How can a small protein hold a surface where oily side chains lie among charged ones and exposed backbone? That is the problem posed by this site on a DUF6036 domain-containing protein from Actinomycetota, which spans helices, strands and a glycine-containing loop. A binder has to cover the nonpolar parts while leaving polar groups with a partner or access to water.

The target sequence: MSREPGALDFYGLLRTLLEHDAEFVLIGGFALGFHGVPRGTKDVDIVPDPNPANMTRLWGALESLEASPVEHADRAFEGGNSAYDTRLGRLDLMPDVIGVESYEELRANAVKAELRELGRPIWIAGRDDLVTMKQEAGRPQDLIDVQALRMAEGLEE

The starting design, a 77-residue minibinder: RNFLKDFLNLDAYDEDDFRALYLNLYFAATVTPEGDPDAYRRRIRRVQEEVIEQFEEHPDVSAELIAELKEAYEFVR

Here is the predicted structure of the unmutated complex.
């Protein structure tokens, strides 16, 4: 069965980024799911390392993905934040995500995890940084996510 | 009280939403964090149990999707 137009190929997107040696931290719905708060997530959200060499590698990956900018008026995409439609789905590039002081701090707090489908590590935003991002964004859904993250933390028994 | 019922709002989901949720759960089931993988697996298993309960109560969730979700989580255990 063919994939629906606009369907997300999460592993293909991540594989392409990793094959280009892009450095980034996974945030958003997949990071929430990792922390026990699952969502019906239709895009991949990342915070890239802002250094110029990494951004060059990232742009190479985006070119390989045939990325086209999405013009959106969403508050989340202010500053340098941007969204792309790619041949493998929607990718949100969030260098200026609210609630993150620096990539270095985000990366230092991130959880390094092995991804079975790819056999390569990725870095997933830590729970506290996700809470900070959601609290700073402050939309009703963001505050629901904060409560869910705190409840999920309590499920370890 | 099932905390995921208030968060997921499954009554608003169409099939694409359920498939997107499945992908999120599959990712969580197949990633292995550095550090304490046993604590992680316990948390993800409890999340799986709560989601499956919600899916089985929902008229628009197919038996095929439920089976796929259960298979993914059985593999992680």
């Amino acid at each position: 069965m063919s994939r629906e137009p606009g369907a997300l190929d999460f592993y293909g997107l991540l594989r392409t980024l990793l094959e280009h040696d892009a450095e980034f931290v996974l945030i958003g719905g997949f990071a929430l799911g990792f922390h026990g708060v699952p969502r019906g997530t239709k895009d991949v959200d990342i915070v890239p390392d802002p250094n110029p060499a990494n951004m060059t590698r990232l742009w190479g990956a985006l070119e390989s993905l045939e990325a086209s900018p999405v013009e959106h008026a969403d508050r989340a995409f202010e500053g340098g934040n941007s969204a792309y439609d790619t041949r493998l789905g929607r990718l949100d590039l969030m260098p200026d995500v609210i609630g993150v002081e620096s990539y270095e701090e985000l990366r230092a707090n991130a959880v390094k995890a092995e991804l079975r489908e790819l056999g390569r590590p990725i870095w997933i935003a830590g729970r506290d940084d996700l809470v900070t991002m959601k609290q700073e964004a402050g939309r009703p859904q963001d505050l629901i996510d904060v409560q869910a993250l705190r409840m999920a933390e309590g499920l370890e028994e | 009280r099932n905390f995921l019922k208030d968060f997921l709002n499954l009554d608003a989901y169409d099939e694409d939403d359920f498939r997107a949720l499945y992908l999120n759960l599959y990712f969580a089931a197949t990633v292995t964090p550095e550090g304490d993988p046993d604590a992680y697996r316990r948390r993800i298993r409890r999340v799986q149990e709560e989601v499956i309960e919600q899916f089985e109560e929902h008229p628009d969730v197919s038996a095929e999707l439920i089976a796929e979700l259960k298979e993914a989580y059985e593999f992680v255990r």

Nothing here is measured in a laboratory; all structures and binding effects are computed. Each round mutates the best design so far, called the template.

## Round 1: positions 21 and 26

Which direction does predicted binding move with L21F+Y26F? It stays flat, so neither mutation is kept. In the binder's second helix, Phe21 covers the target's Pro38 and Arg39 as leucine does, and adds Gly40. Phe26, lacking a hydroxyl, gives up hydrogen bonds to the target's Arg116 and Glu117 and moves from Tyr11 to Phe10. The effects may cancel, or both may be small.

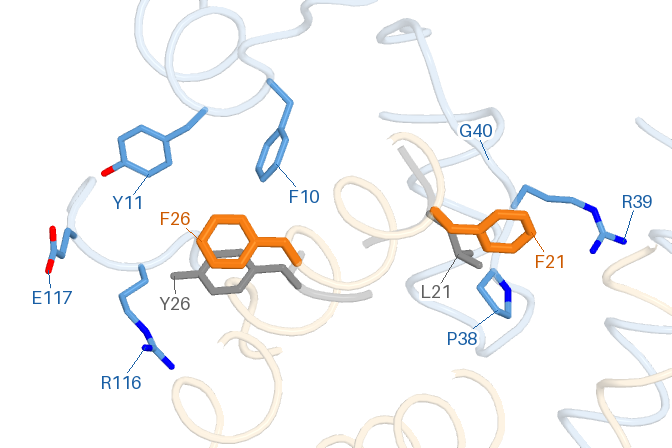
L21F+Y26F near the target's Phe10, Pro38, Arg39 and Glu117, with old side chains gray, new ones orange and target residues blue. The close-ups each come from a single predicted structure, whose polar contacts are dashed; the text goes by what most predictions agree on, which may be fewer bonds.

## Round 2: position 75

Were the binder to carry F75A, how would it fare? Likely on par with the template, which stays. Phe75, in the fourth helix, rests against the target's Arg116, while alanine makes no lasting contact. The ring appears dispensable.

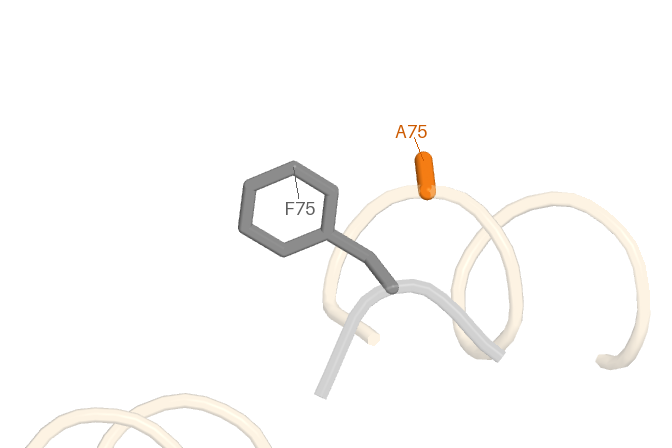
F75A, with the old binder laid onto the new pose and no target residue close enough to draw.

## Round 3: position 31

Does V31I bring about stronger binding? No; predicted binding matches the template, and valine remains. On the binder's strand, isoleucine still touches the target's Phe34 and Leu115 but trades Ala113 for Ile122 and Ile124. Elsewhere, the binder's Tyr26 loses its hydrogen bonds. Either branched side chain seems to suit this oily patch.

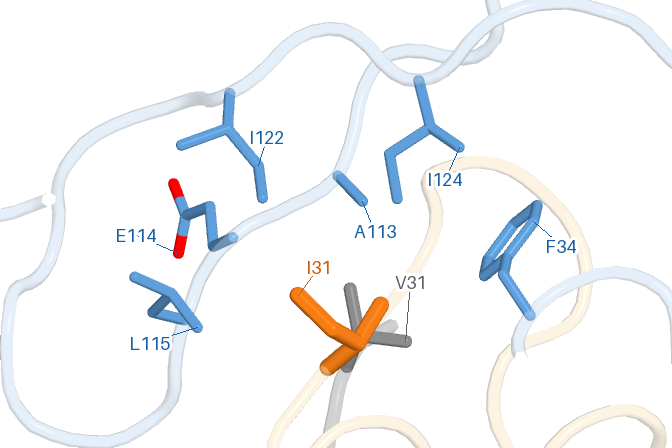
V31I among the target's Phe34, Ala113, Leu115, Ile122 and Ile124.

## Round 4: position 39

Assume A39E is introduced: is binding predicted to drop? No, it stays level, and the mutation is left behind. Ala39, in the binder's third helix, touches the target's Glu156. Glutamate makes no stable contact, perhaps turning away from the like charge into water at little cost.

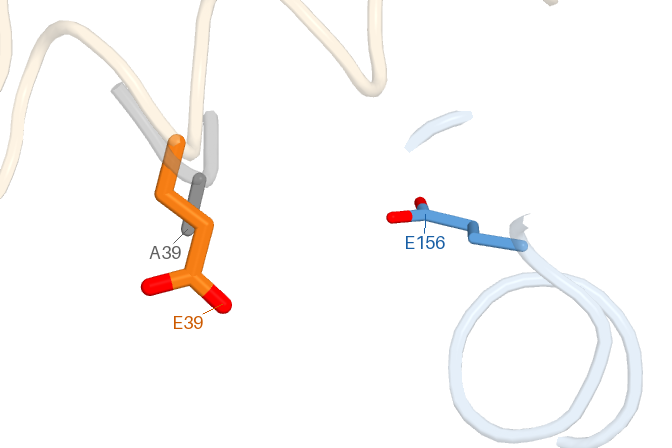
A39E near the target's Glu156.

## Round 5: positions 3 and 23

Which way does F3W+L23I move predicted binding? Upward, and the pair enters the template. In the binder's first helix, Phe3 lies on the target's Met151 and Leu155; Trp3 keeps Met151 and exchanges Leu155 for Ala148 and Ala152. Those small alanines plausibly leave room for a broad indole ring. In the second helix, Ile23 meets the target's Leu8, Phe10 and Phe30 just as leucine does. The visible change is at position 3, but the mutations arrive together, so neither can claim the gain alone.

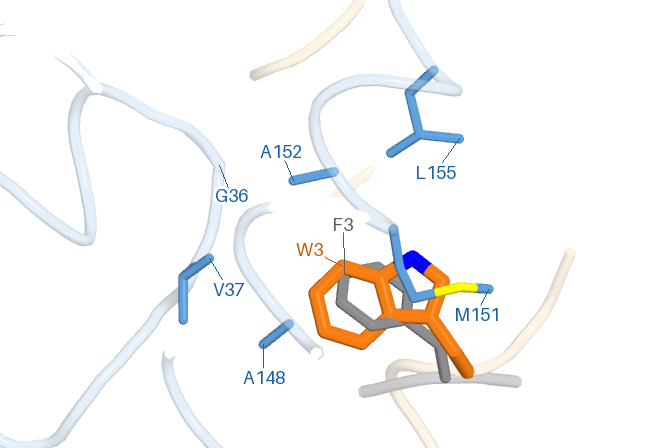
F3W beside the target's Ala148, Met151, Ala152 and Leu155.

## Round 6: position 33

How would a binder carrying P33V fare against the template? Likely far worse, so proline stays. Both residues touch the target's Phe34, and that contact does not explain the fall. Proline restricts the backbone and may hold the end of the binder's strand in shape, between Thr32 and Glu34, which pair with the target's backbone. Farther off, the binder's Ala20 and Asn24 lose their hydrogen bonds to the target's Thr41.

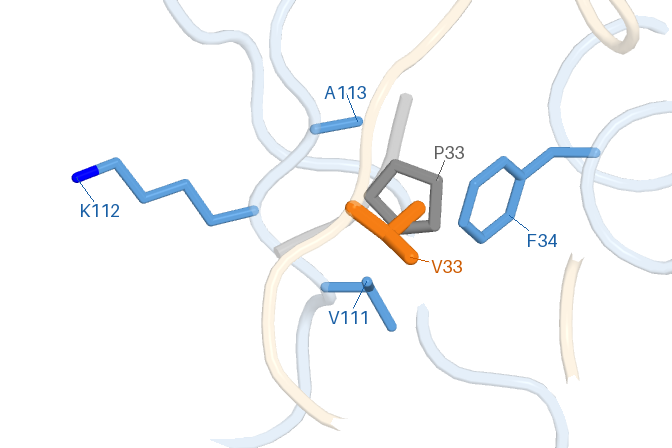
P33V near the target's Phe34, Val111, Lys112 and Ala113.

## Round 7: positions 1 and 30

Does R1H+T30A strengthen binding? No; the prediction matches the template, which is retained. Neither arginine nor histidine at the binder's N-terminus holds on to the target. At the end of the second helix, Ala30 preserves threonine's hydrogen bond to the target's Arg116, a link between backbones that needs no particular side chain.

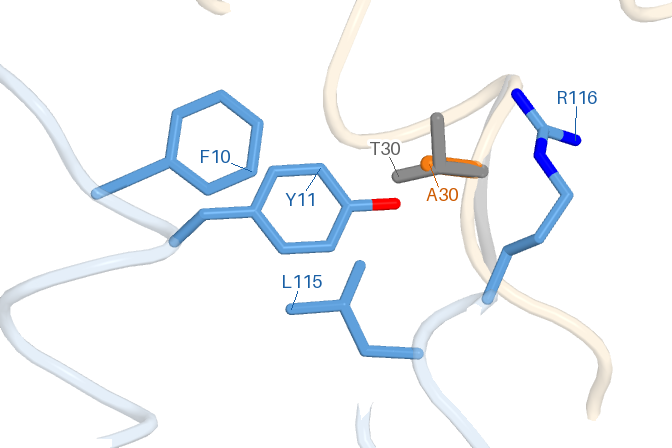
T30A near the target's Tyr11, Leu115 and Arg116.

## Round 8: positions 4 and 19

Suppose L4F+R19Q is introduced: is binding predicted to drop? Yes, and the pair is discarded. In the binder's first helix, Phe4 sits on the target's Pro38 as leucine does, while neighboring Trp3 loses the target's Ala152. The larger ring may nudge the helix. Position 19 has no steady target contact either way, but removing its charge could affect the binder itself, so the cause remains open.

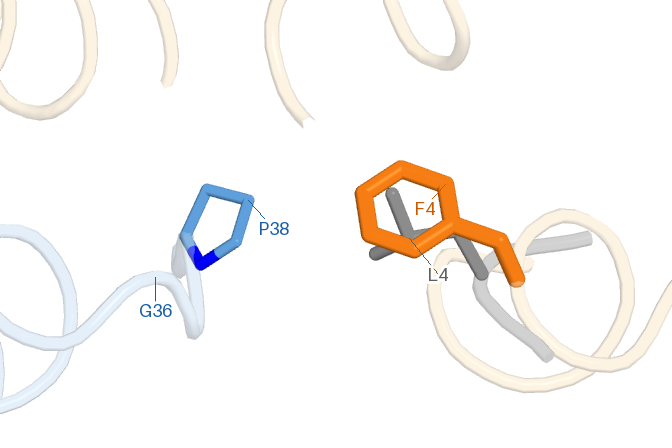
L4F beside the target's Gly36 and Pro38.

## Round 9: position 1

Where does predicted binding go with R1M? Nowhere, and arginine stays. Methionine gives the binder's N-terminus a nonpolar contact with the target's Leu155 that arginine lacks. A chain end may be too mobile to profit from it.

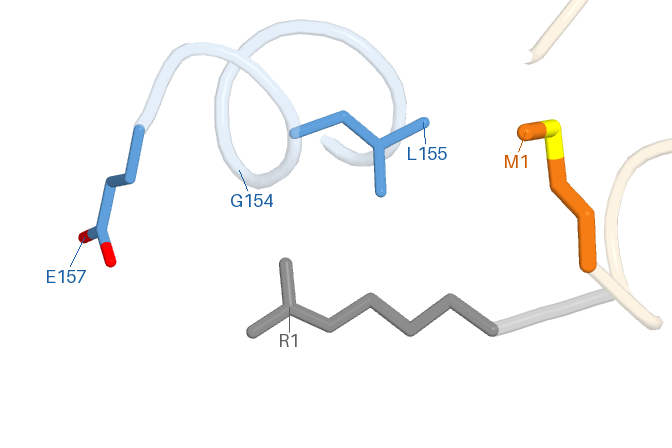
R1M near the target's Gly154, Leu155 and Glu157.

## Round 10: position 75

Were the binder to carry F75L, how would it compare? Likely better, and Leu75 joins the template. Phenylalanine rests on the target's Arg116, whereas leucine only grazes it. The binder's Asp17 regains a salt bridge to the target's Lys42, but that bridge also appears in weaker designs, so the contacts leave the gain unexplained. Since alanine here is neutral, shrinking alone is not enough; leucine may fit the binder's own helices better.

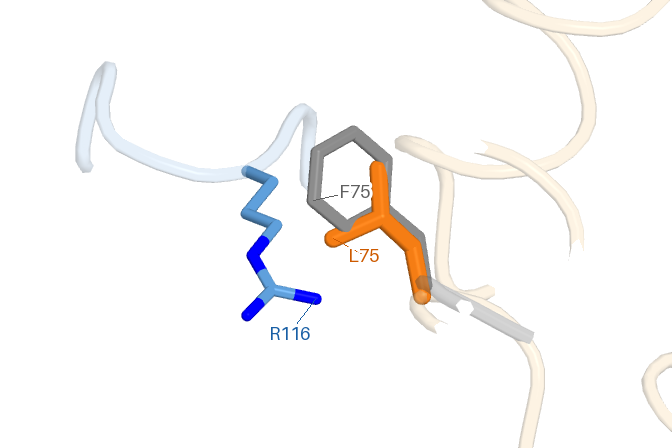
F75L beside the target's Arg116.

## Round 11: position 7

Does F7Y bring about stronger binding? Yes, by prediction, and it is carried forward. In the binder's first helix, Phe7 lies against the target's Val37, Arg39, Ile144 and Ala148. Tyrosine lets go of Arg39, keeps the others and adds a hydrogen bond to the target's Asp145. A ring tipped with a hydroxyl seems well matched to a nonpolar patch with a carboxylate at its edge.

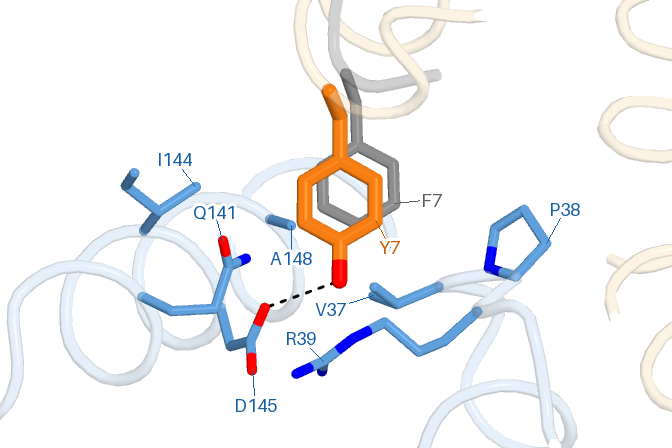
F7Y among the target's Val37, Arg39, Ile144, Asp145 and Ala148.

## Round 12: positions 7 and 16

Assume Y7R+D16S is introduced: is binding expected to drop? Yes, so the template stands. The binder's Arg7 forms a salt bridge with the target's Asp145, but loses tyrosine's nonpolar contacts and brings positive charge close to the target's Arg39. In the second helix, Ser16 hydrogen-bonds to the target's Lys42, which aspartate only brushes. Losing the ring is a plausible cause, though the two mutations are not separated.

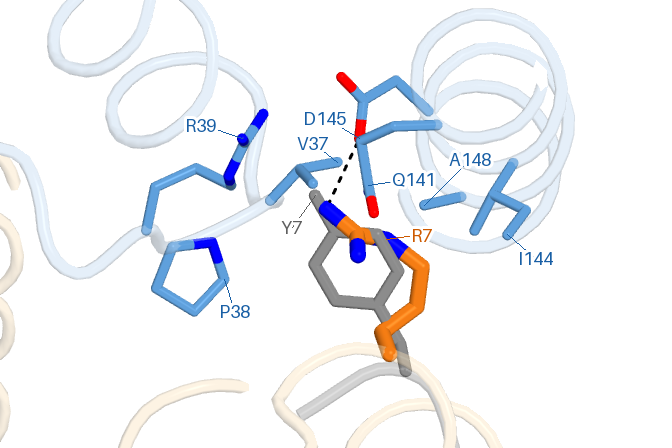
Y7R near the target's Val37, Arg39, Ile144, Asp145 and Ala148.

## Round 13: position 26

Which direction does predicted binding take with Y26F alone? It stays flat, and tyrosine is retained. In this template the binder's Tyr26 simply leans on the target's Phe10, and phenylalanine does the same. Unlike at position 7, the hydroxyl has no target partner, which probably makes it expendable.

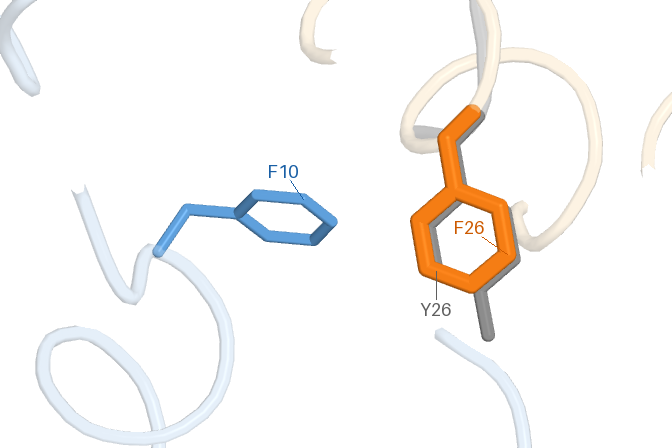
Y26F beside the target's Phe10.

## Round 14: position 28

How would the binder fare with A28V? Likely worse than the template, so alanine remains. Ala28, in the second helix, scarcely reaches the target's Gly33. Valine presses against it, while the binder's Asn24 and Leu25 lose contact with the target's Pro38. The extra bulk may wedge the helix away, and valine also favors helices less than alanine does.

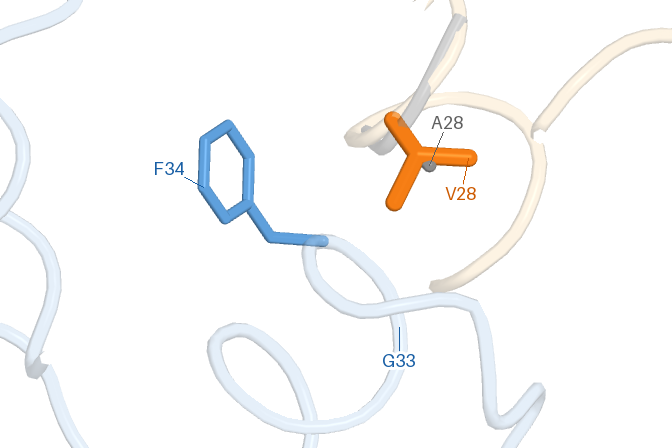
A28V beside the target's Gly33 and Phe34.

## Round 15: position 16

Does D16E yield stronger binding? No; predicted binding is level with the template, which keeps aspartate. The longer glutamate turns a glancing contact with the target's Lys42 into a salt bridge. Water may compete for these charges, and the binder's Asp17 already pairs with that lysine.

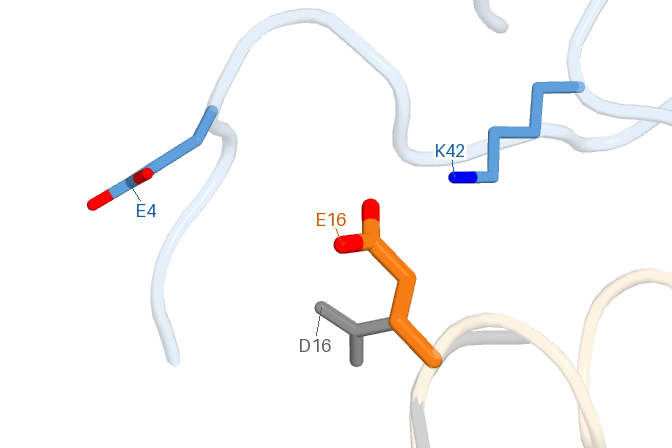
D16E near the target's Glu4 and Lys42.

## Round 16: position 30

Suppose T30K is introduced: is binding predicted to fall? No, it holds level, and the mutation is not adopted. The binder's Lys30 keeps threonine's backbone bond to the target's Arg116, lies along Tyr11 and Arg116, and forms a salt bridge with Glu117. Together with the alanine variant, this suggests that the side chain here matters little.

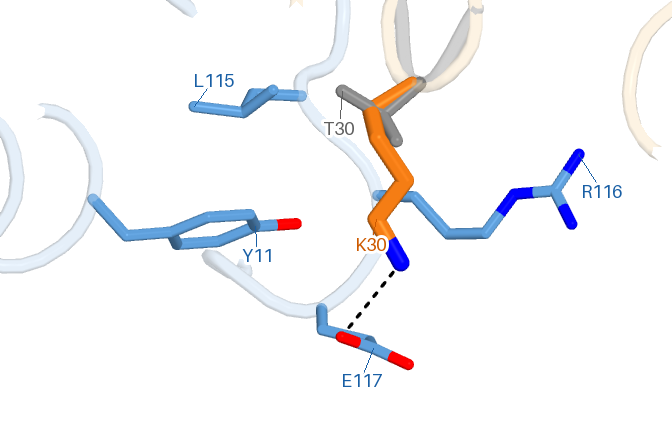
T30K among the target's Tyr11, Arg116 and Glu117.

## Round 17: position 20

Which way does predicted binding move with A20G? Downward, so alanine stays. Ala20, in the binder's second helix, nestles against the target's Gly40, Thr41 and Lys42. Glycine keeps the backbone hydrogen bond to Thr41 but loses that packing. The missing methyl group probably leaves a gap, and glycine may also loosen the helix.

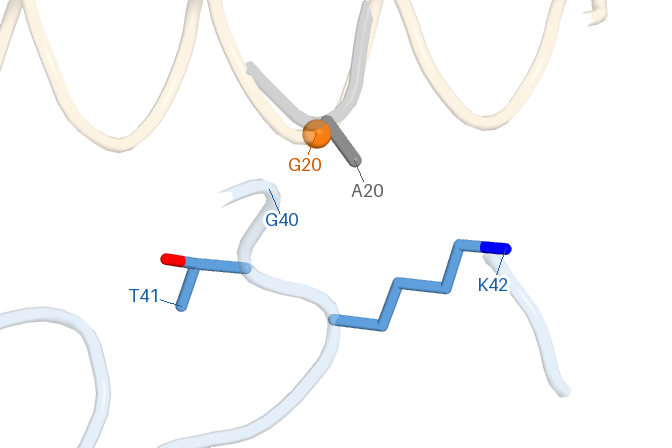
A20G beside the target's Gly40, Thr41 and Lys42.

## What does this target want from a binder?

The best design carries F3W+F7Y+L23I+F75L. It is predicted to bind far better than the start, with a confidently modelled interface.

Its sequence: RNWLKDYLNLDAYDEDDFRALYINLYFAATVTPEGDPDAYRRRIRRVQEEVIEQFEEHPDVSAELIAELKEAYELVR

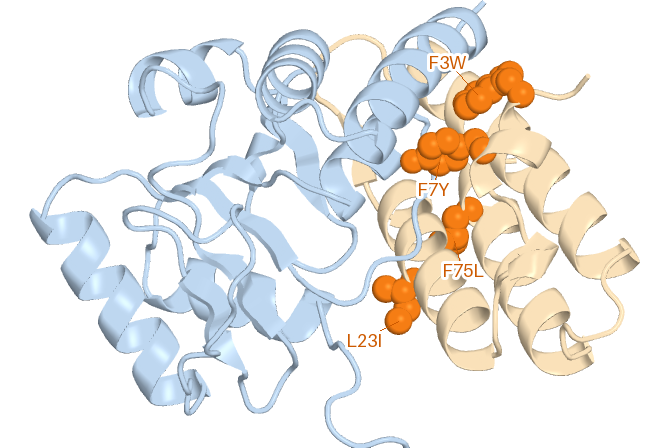
The final complex, with the target pale blue, the binder pale orange and side chains that differ from the start as orange spheres.

On the binder's first helix, the predictions favor tyrosine at position 7, covering the target's Val37, Ile144 and Ala148 while hydrogen-bonding to Asp145. They also favor Trp3, over the target's Ala148, Met151 and Ala152, in combination with Ile23, against its Phe10 and Phe30.

Along the second helix, they favor alanine at 20 and 28, where the target's glycines come close. The binder's Asn24 bonds to the target's Gly29, Arg39 and Thr41, and its Phe27 fills a nonpolar pocket that includes the target's Phe10, Phe30, Leu115 and Ile124. Both are modelled as central, though neither is tested by mutation. Either tyrosine or phenylalanine serves at 26.

The binder's strand pairs with the target's backbone at Lys112 and Glu114, and does best with Pro33 preserved and valine or isoleucine at 31. Leucine is preferred at 75, for reasons the interface does not reveal.

Extra salt bridges from binder positions 16 and 30 bring no predicted gain. The predictions argue most strongly against valine at 33, and also against glycine at 20, valine at 28, and the pairs L4F+R19Q and Y7R+D16S.